# Side-chain edits in a minibinder against a Shimia DUF6455 protein

The starting design is a helical minibinder of 65 residues that lays its first helix across the target, a DUF6455 domain-containing protein from Shimia. All structures and binding outcomes described here are computed, and none comes from an experiment.

Target sequence: MPDIAKMKRHASLVDTAAARLGIDLEEQALSGALRFDEISDAVLKCMSCTNPDDCAHWLSRNEPVAESPPVYCRNKSLMRRLKEVPA

Starting binder: NLSKILLRIAIPFLKIEGYGDVVEKAKSPLEILEKAAEIIKNSEEYKEFYKEIEELIEEIKKANQ

Here is the predicted structure of the unmutated complex.
Amino acid sequence: MPDIAKMKRHASLVDTAAARLGIDLEEQALSGALRFDEISDAVLKCMSCTNPDDCAHWLSRNEPVAESPPVYCRNKSLMRRLKEVPA
Amino acid sequence: NLSKILLRIAIPFLKIEGYGDVVEKAKSPLEILEKAAEIIKNSEEYKEFYKEIEELIEEIKKANQ
Repeated sequence: MPDIAKMKRHASLVDTAAARLGIDLEEQALSGALRFDEISDAVLKCMSCTNPDDCAHWLSRNEPVAESPPVYCRNKSLMRRLKEVPA
Repeated sequence: NLSKILLRIAIPFLKIEGYGDVVEKAKSPLEILEKAAEIIKNSEEYKEFYKEIEELIEEIKKANQ
């Protein structure tokens, strides 16, 4: 059975990273720009990340909206696509 | 928002448990959440997760009424 705590952490990391980029994942899903299986893939890709503590540290800074995620982010292609398609 | 976080967890949970076809075919968030709840209904390990999912299911049903 999967580790729910790890899944919660990485779902939060994905959501917070998207928000730092100006993306509301819930609005993207409601608009049809983001499919349920893409949400699943994003969380699973994030769970395979080797830099979650660095990502969390980046997200803990009180900074304005960023232009791109960290270079190691396995979801950067998704984030760039969603950033180009407003909800 | 807690509701979008729970859906974001239930979706990959179903894929890991081998129900990826349910995720792909789902027409609403409710289908995802009800399937996840069914799988963990009697699980002591996932008891808190189950309660969270059931609360969200009720919230969605109220919003649709």

Along binder helix 1, I9, I11, P12 and I16 cover a largely nonpolar surface that includes target M7, F36, I39, V43 and L44. Binder K4, R8 and K15 form salt bridges with target D24, D15 and D41, respectively. Binder V23, A26, P29 and I32 gather around target F36, while binder Y46 and F49 meet the target's N-terminal loop.

Each step edits the baseline, the best design so far, and only edits that improve on it are carried forward.

## 1. F49->P

Binder F49, in helix 4, rests against target I4. Replacing it with proline is a predicted regression from the baseline. The variant cannot be placed reliably on the target. Proline removes the aromatic ring and a backbone hydrogen-bond donor, so it may cost both packing and helix stability.

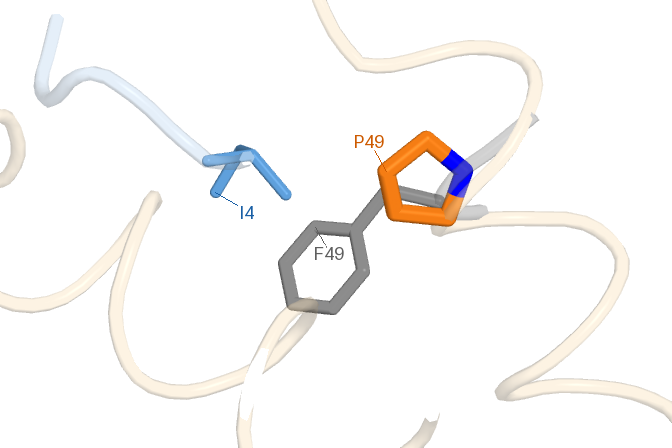
F49->P near target I4, overlaid on the earlier pose, with the old side chain gray, the new one orange and target residues blue. Here and below, any dashes link polar atoms that lie close in one sampled model; the text counts only contacts that most of the models share.

## 2. Y46->F

Binder loop residue Y46 touches target M1 and I4 and hydrogen-bonds to the backbone of target P2. Against the baseline, Y46->F loses on predicted affinity. Its bound position is uncertain, but phenylalanine lacks only the hydroxyl, which suggests that the hydrogen bond helps hold the target's N-terminal loop.

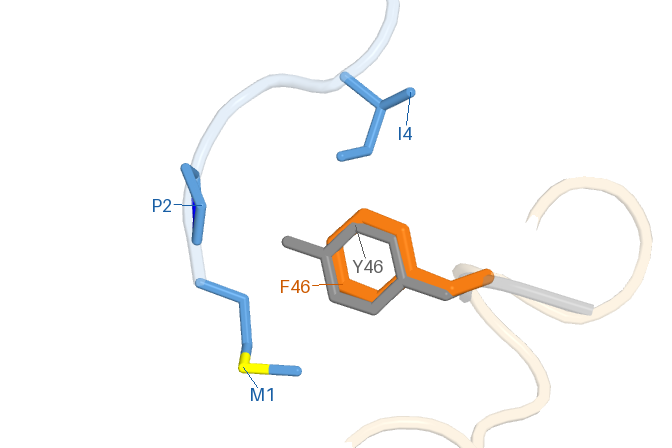
Y46->F overlaid on the earlier pose, with target M1, P2 and I4.

## 3. I16->L

Binder I16, in helix 1, sits among target P2, M7 and L44. With I16->L in place, the binder matches the baseline in modelled binding. Leucine reaches the same partners, so this patch appears to accept either branching pattern.

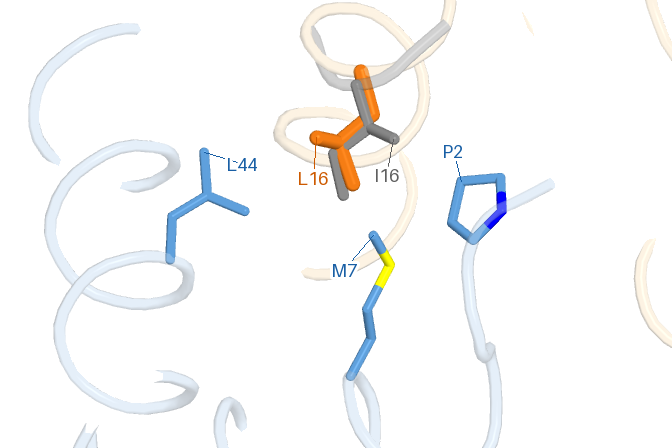
I16->L with target P2, M7 and L44.

## 4. K15->L

Binder K15, in helix 1, lies against target S40 and pairs with target D41. K15->L reads as a loss for predicted binding, and no dependable bound arrangement emerges. Either the missing salt bridge or a nonpolar group at a polar site could be responsible.

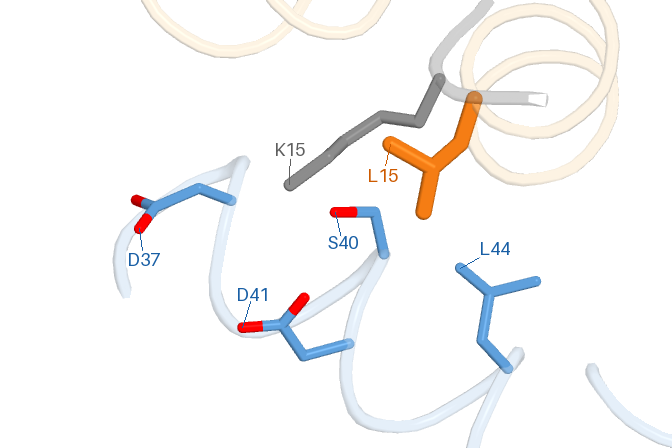
K15->L with target D37, S40, D41 and L44.

## 5. R8->K

Binder R8, in helix 1, bridges to target D15 and touches target L25 and I39. R8->K brings no appreciable change from the baseline in computed binding. Lysine keeps these contacts, probably because it also offers a positive charge on a long hydrocarbon stem.

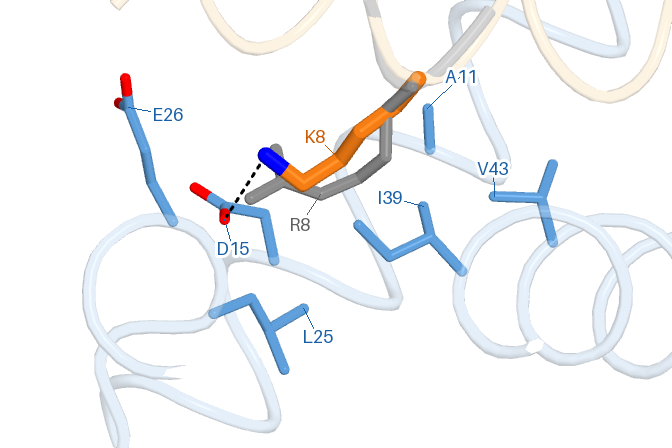
R8->K with target D15, L25, I39 and their neighbours.

## 6. N1->M + R8->Y

This step pairs methionine at binder N1, which has no stable target contact, with tyrosine at binder R8, which meets target D15, L25 and I39. The variant wins on predicted affinity and becomes the baseline.

Binder Y8 keeps the packing and trades the salt bridge for a hydrogen bond to the backbone of target E26, while binder M1 only grazes target D15. Binder K4 shifts from target D24 to D15, and binder K15 adds a bridge to target D37. The ring plausibly suits this partly nonpolar site, although neither edit can be credited alone.

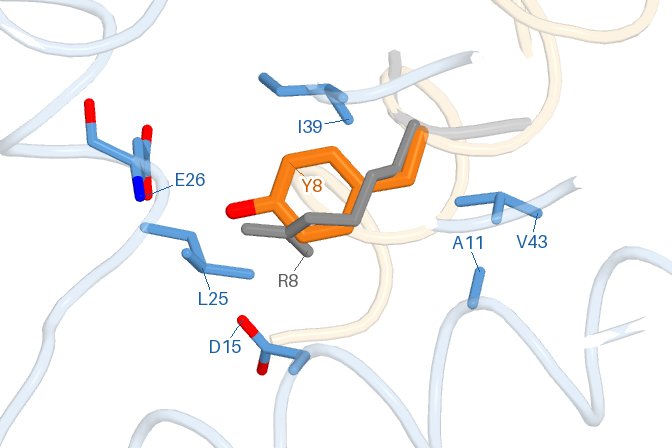
R8->Y with target D15, L25, E26 and I39.

## 7. K4->Q

Binder K4, in helix 1, now bridges to target D15 and lies along target E26. With K4->Q, the binder is predicted to underperform the baseline. Glutamine hydrogen-bonds to target E26 but gives up D15, suggesting that a neutral contact cannot replace the charge pair on this acidic patch.

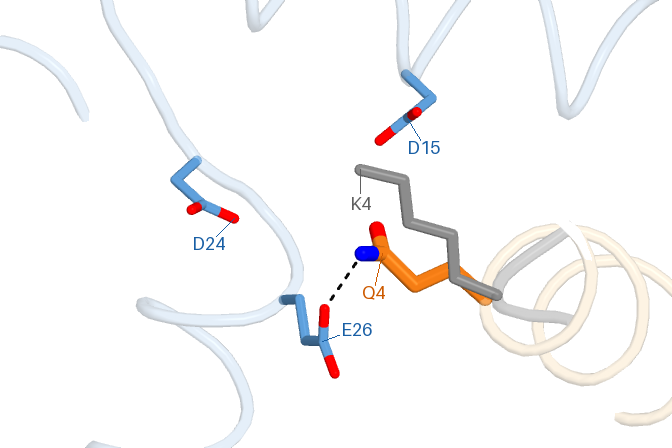
K4->Q with target D15, D24 and E26.

## 8. K15->E

Binder K15 pairs with target D37 and D41 and touches target S40. Reversing its charge with K15->E is essentially neutral for predicted binding. Glutamate keeps only the contact with target S40. The bridges therefore seem dispensable, and the leucine result in step 4 more likely reflects lost polarity.

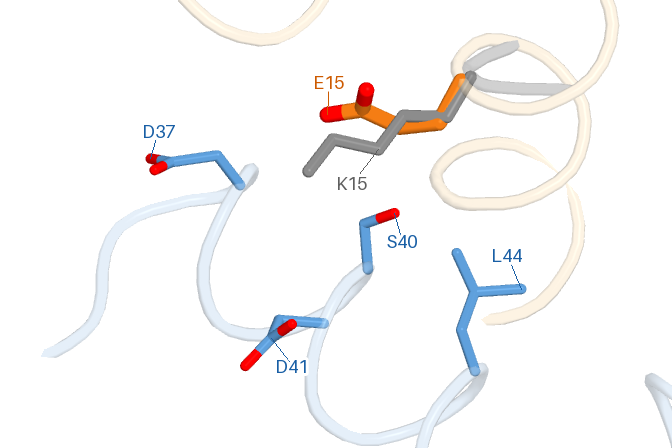
K15->E with target D37, S40, D41 and L44.

## 9. I5->K + P12->I

In helix 1, binder I5 covers target A11, S12 and D15, and binder P12 covers target M7, S40, V43 and L44. I5->K + P12->I is a regression from the baseline in modelled binding.

Binder K5 retains only target S12, binder I12 loses target L44, and binder Y46 loses its hydrogen bond to target P2. Poorer packing at position 5, excess bulk at position 12, or both could account for this.

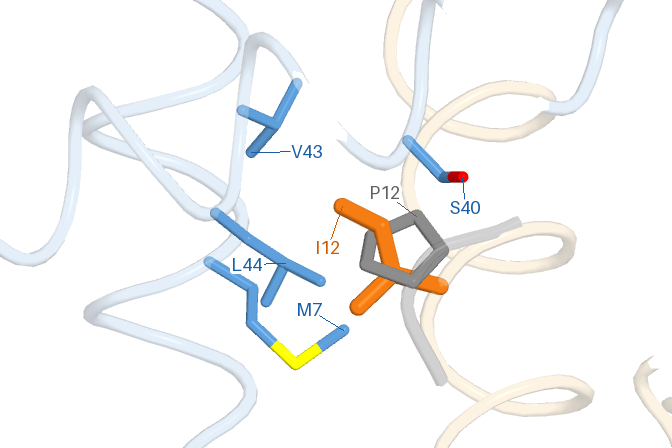
P12->I with target M7, S40, V43 and L44.

## 10. A26->L

Binder A26, in a loop, touches target F36. Against the baseline, A26->L ties on predicted affinity. Leucine finds no lasting target contact. Binder L7 picks up target F36, while binder I11 and P12 lose target I39 and V43, respectively, so gains and losses may cancel.

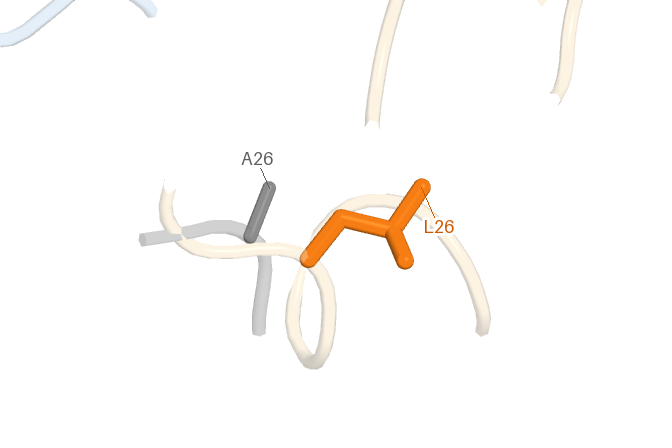
A26->L with the old binder overlaid on the new pose and no target residue near enough to draw.

## 11. K15->L

K15->L is applied to the current baseline, where binder K15 contacts target D37, S40 and D41. With it in place, the binder falls far below the baseline in predicted binding. No reliable complex is obtained. Since glutamate is tolerated, the likely problem is a hydrophobic side chain beside the target's acidic residues.

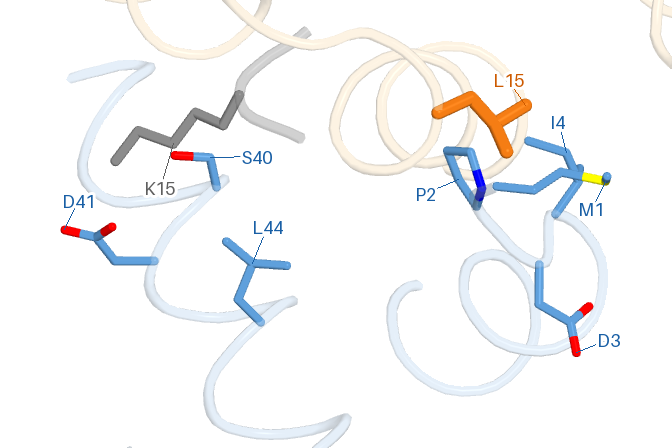
K15->L overlaid on the earlier pose, with target S40, D41, L44 and M1 through I4.

## 12. E17->Q

Binder E17, in helix 1, only brushes target P2. E17->Q registers as a gain for predicted binding and is carried forward. Glutamine's contact is just as marginal, but binder F13 gains target I4 and M7, while binder I32 loses target F36. Removing the charge may help this part of the helix settle, though the edited residue's own contacts do not explain the gain.

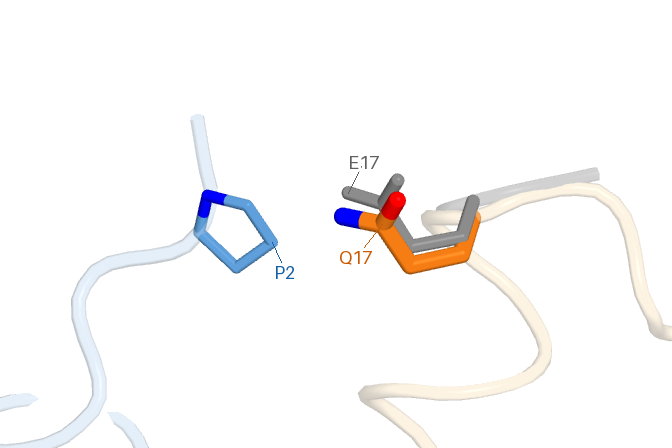
E17->Q with target P2.

## 13. K4->Q + L7->I

Binder K4 contacts target D15 and E26, and binder L7, a helical turn away, skims target F36. K4->Q + L7->I is a computed regression from the baseline. Binder Q4 scarcely reaches target D15, binder I7 has no consistent partner, and binder I5 loses target A11 and S12. The missing salt bridge fits step 7, but the share due to L7->I is unresolved.

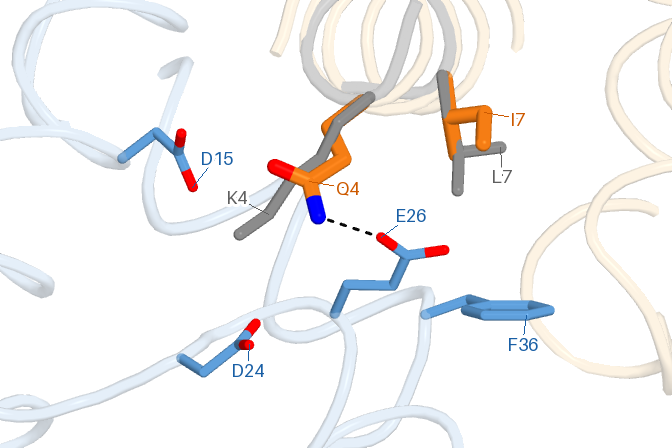
K4->Q + L7->I with target D15, D24, E26 and F36.

## 14. P12->V

Binder P12 faces target M7, S40, V43 and L44 from within helix 1. Against the baseline, P12->V wins on predicted affinity by a large margin and is kept.

Valine holds the same partners, while binder M1, Y8 and I32 gain contacts with target K8, A11 and F36, respectively. It probably regularizes the helix by restoring a backbone hydrogen-bond donor while staying compact. Isoleucine restores that donor too, but it is larger, and step 9 combines it with I5->K.

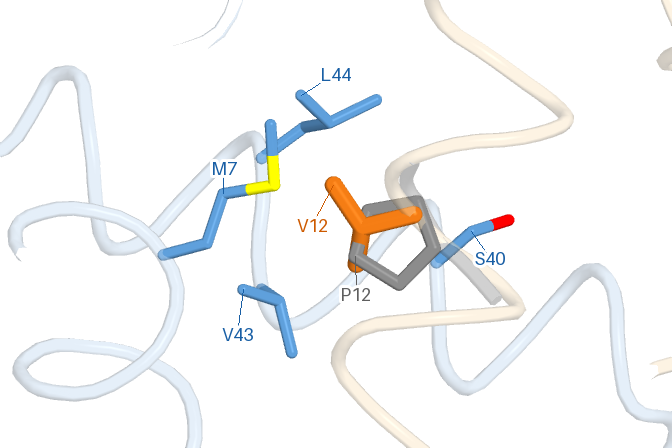
P12->V with target M7, S40, V43 and L44.

## 15. E45->D

Binder loop residue E45 lies against target M1. With E45->D in place, the binder is expected to match the baseline. Aspartate keeps the contact and the charge, so the shorter reach seems unimportant.

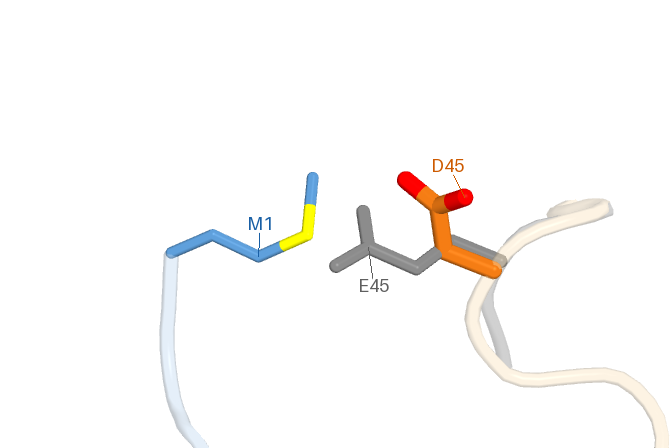
E45->D with target M1.

## 16. K15->F + I16->K

Binder K15 now touches only target S40, and binder I16 meets target P2, M7 and L44. K15->F + I16->K amounts to a large loss for predicted binding. Binder F15 adds target L44, while binder K16 loses target M7. The pair puts a nonpolar ring at a polar site and a charge on a hydrophobic patch, and either could be costly.

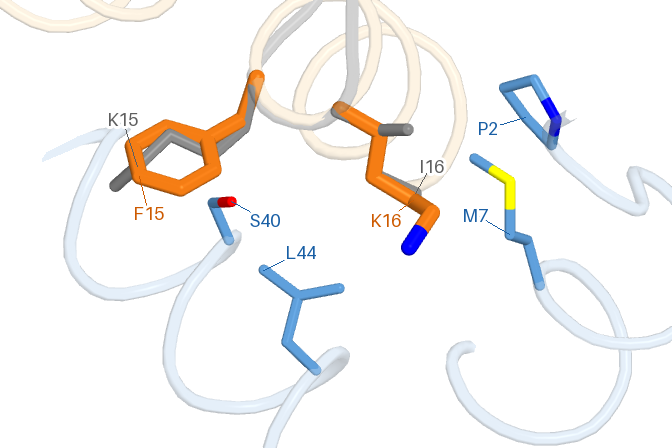
K15->F + I16->K with target P2, M7, S40 and L44.

## 17. I32->H

Binder I32, in helix 3, leans on target F36. I32->H is a steep regression from the baseline in modelled binding. Histidine still reaches that ring, but binder V23 loses it and binder I11 loses target I39. A flat, polar side chain likely disturbs the hydrophobic cluster around target F36.

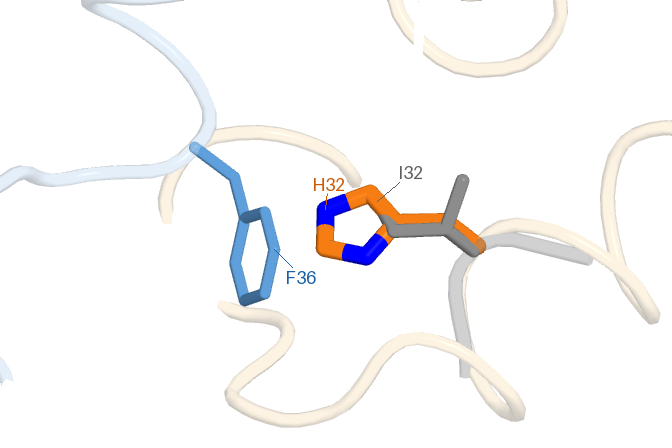
I32->H with target F36.

## 18. K15->F + S28->A

Binder K15 rests on target S40, and binder loop residue S28 lightly contacts target F36. Against the baseline, K15->F + S28->A loses heavily on predicted affinity. Both positions keep their contacts and binder I9 loses target I4, which hardly explains so large a drop. A preference for polarity at binder position 15 would fit, although S28->A may contribute.

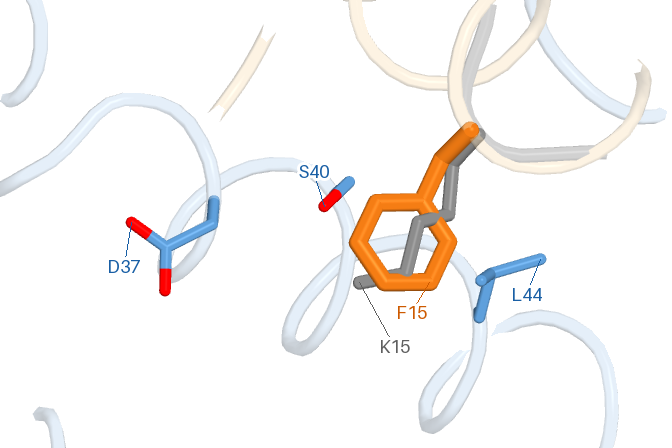
K15->F with target D37, S40 and L44.

## 19. Y8->R + E38->S

Binder Y8 touches target A11, D15 and I39 and hydrogen-bonds to target D15 and the E26 backbone. Binder E38, in helix 3, has no persistent target contact. With Y8->R + E38->S, the binder is predicted to underperform the baseline by a wide margin.

Arginine keeps target I39 and bridges to target D15, while binder K4 loses its own bridge there. The two cations may compete for one carboxylate, and serine may separately weaken helix 3.

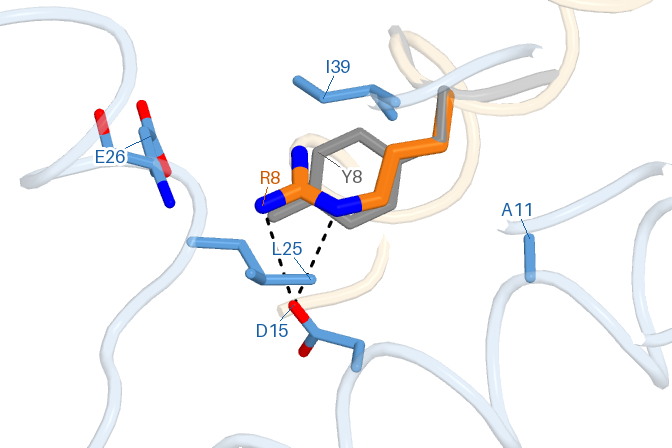
Y8->R with target A11, D15, L25, E26 and I39.

## The final design

The best design comes from step 14 and carries N1->M + R8->Y + P12->V + E17->Q. Its predicted binding is far better than that of the starting design, and its interface is modelled with confidence.

Final binder: MLSKILLYIAIVFLKIQGYGDVVEKAKSPLEILEKAAEIIKNSEEYKEFYKEIEELIEEIKKANQ

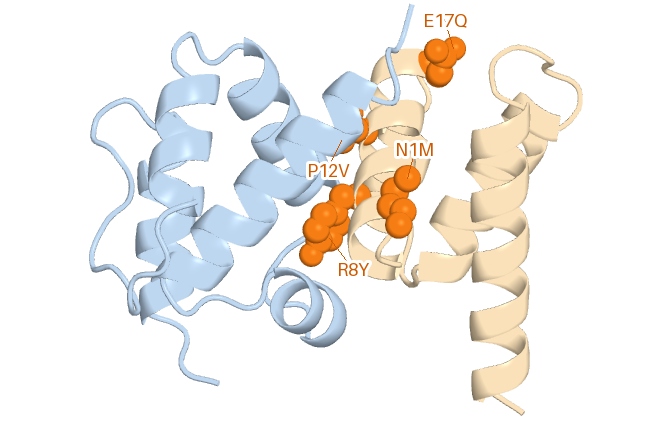
The final complex, with the target pale blue, the binder pale orange and side chains that differ from the start as orange spheres.

## What this target wants from a binder

The predictions favor a helix that presents nonpolar side chains at binder positions 9, 11, 12, 13 and 16 to the surface around target M7, I39, V43 and L44. Valine is strongly preferred to proline at position 12, and position 16 accepts isoleucine or leucine. Near target D15 and E26, the favored binder residues are lysine at 4 and tyrosine at 8, though the tyrosine is only assessed alongside other edits.

Binder position 15 appears to need a polar side chain, with either charge tolerated, and glutamine is preferred to glutamate at 17. Outside helix 1, the predictions favor aliphatic binder I32 against target F36, the hydroxyl of binder Y46 at the backbone of target P2, and binder F49 against target I4.

The predictions argue against hydrophobic residues at binder position 15, glutamine at 4, histidine at 32, phenylalanine at 46 and proline at 49. Lysine at binder positions 5 or 16 is also suspect, although that evidence comes only from combined edits.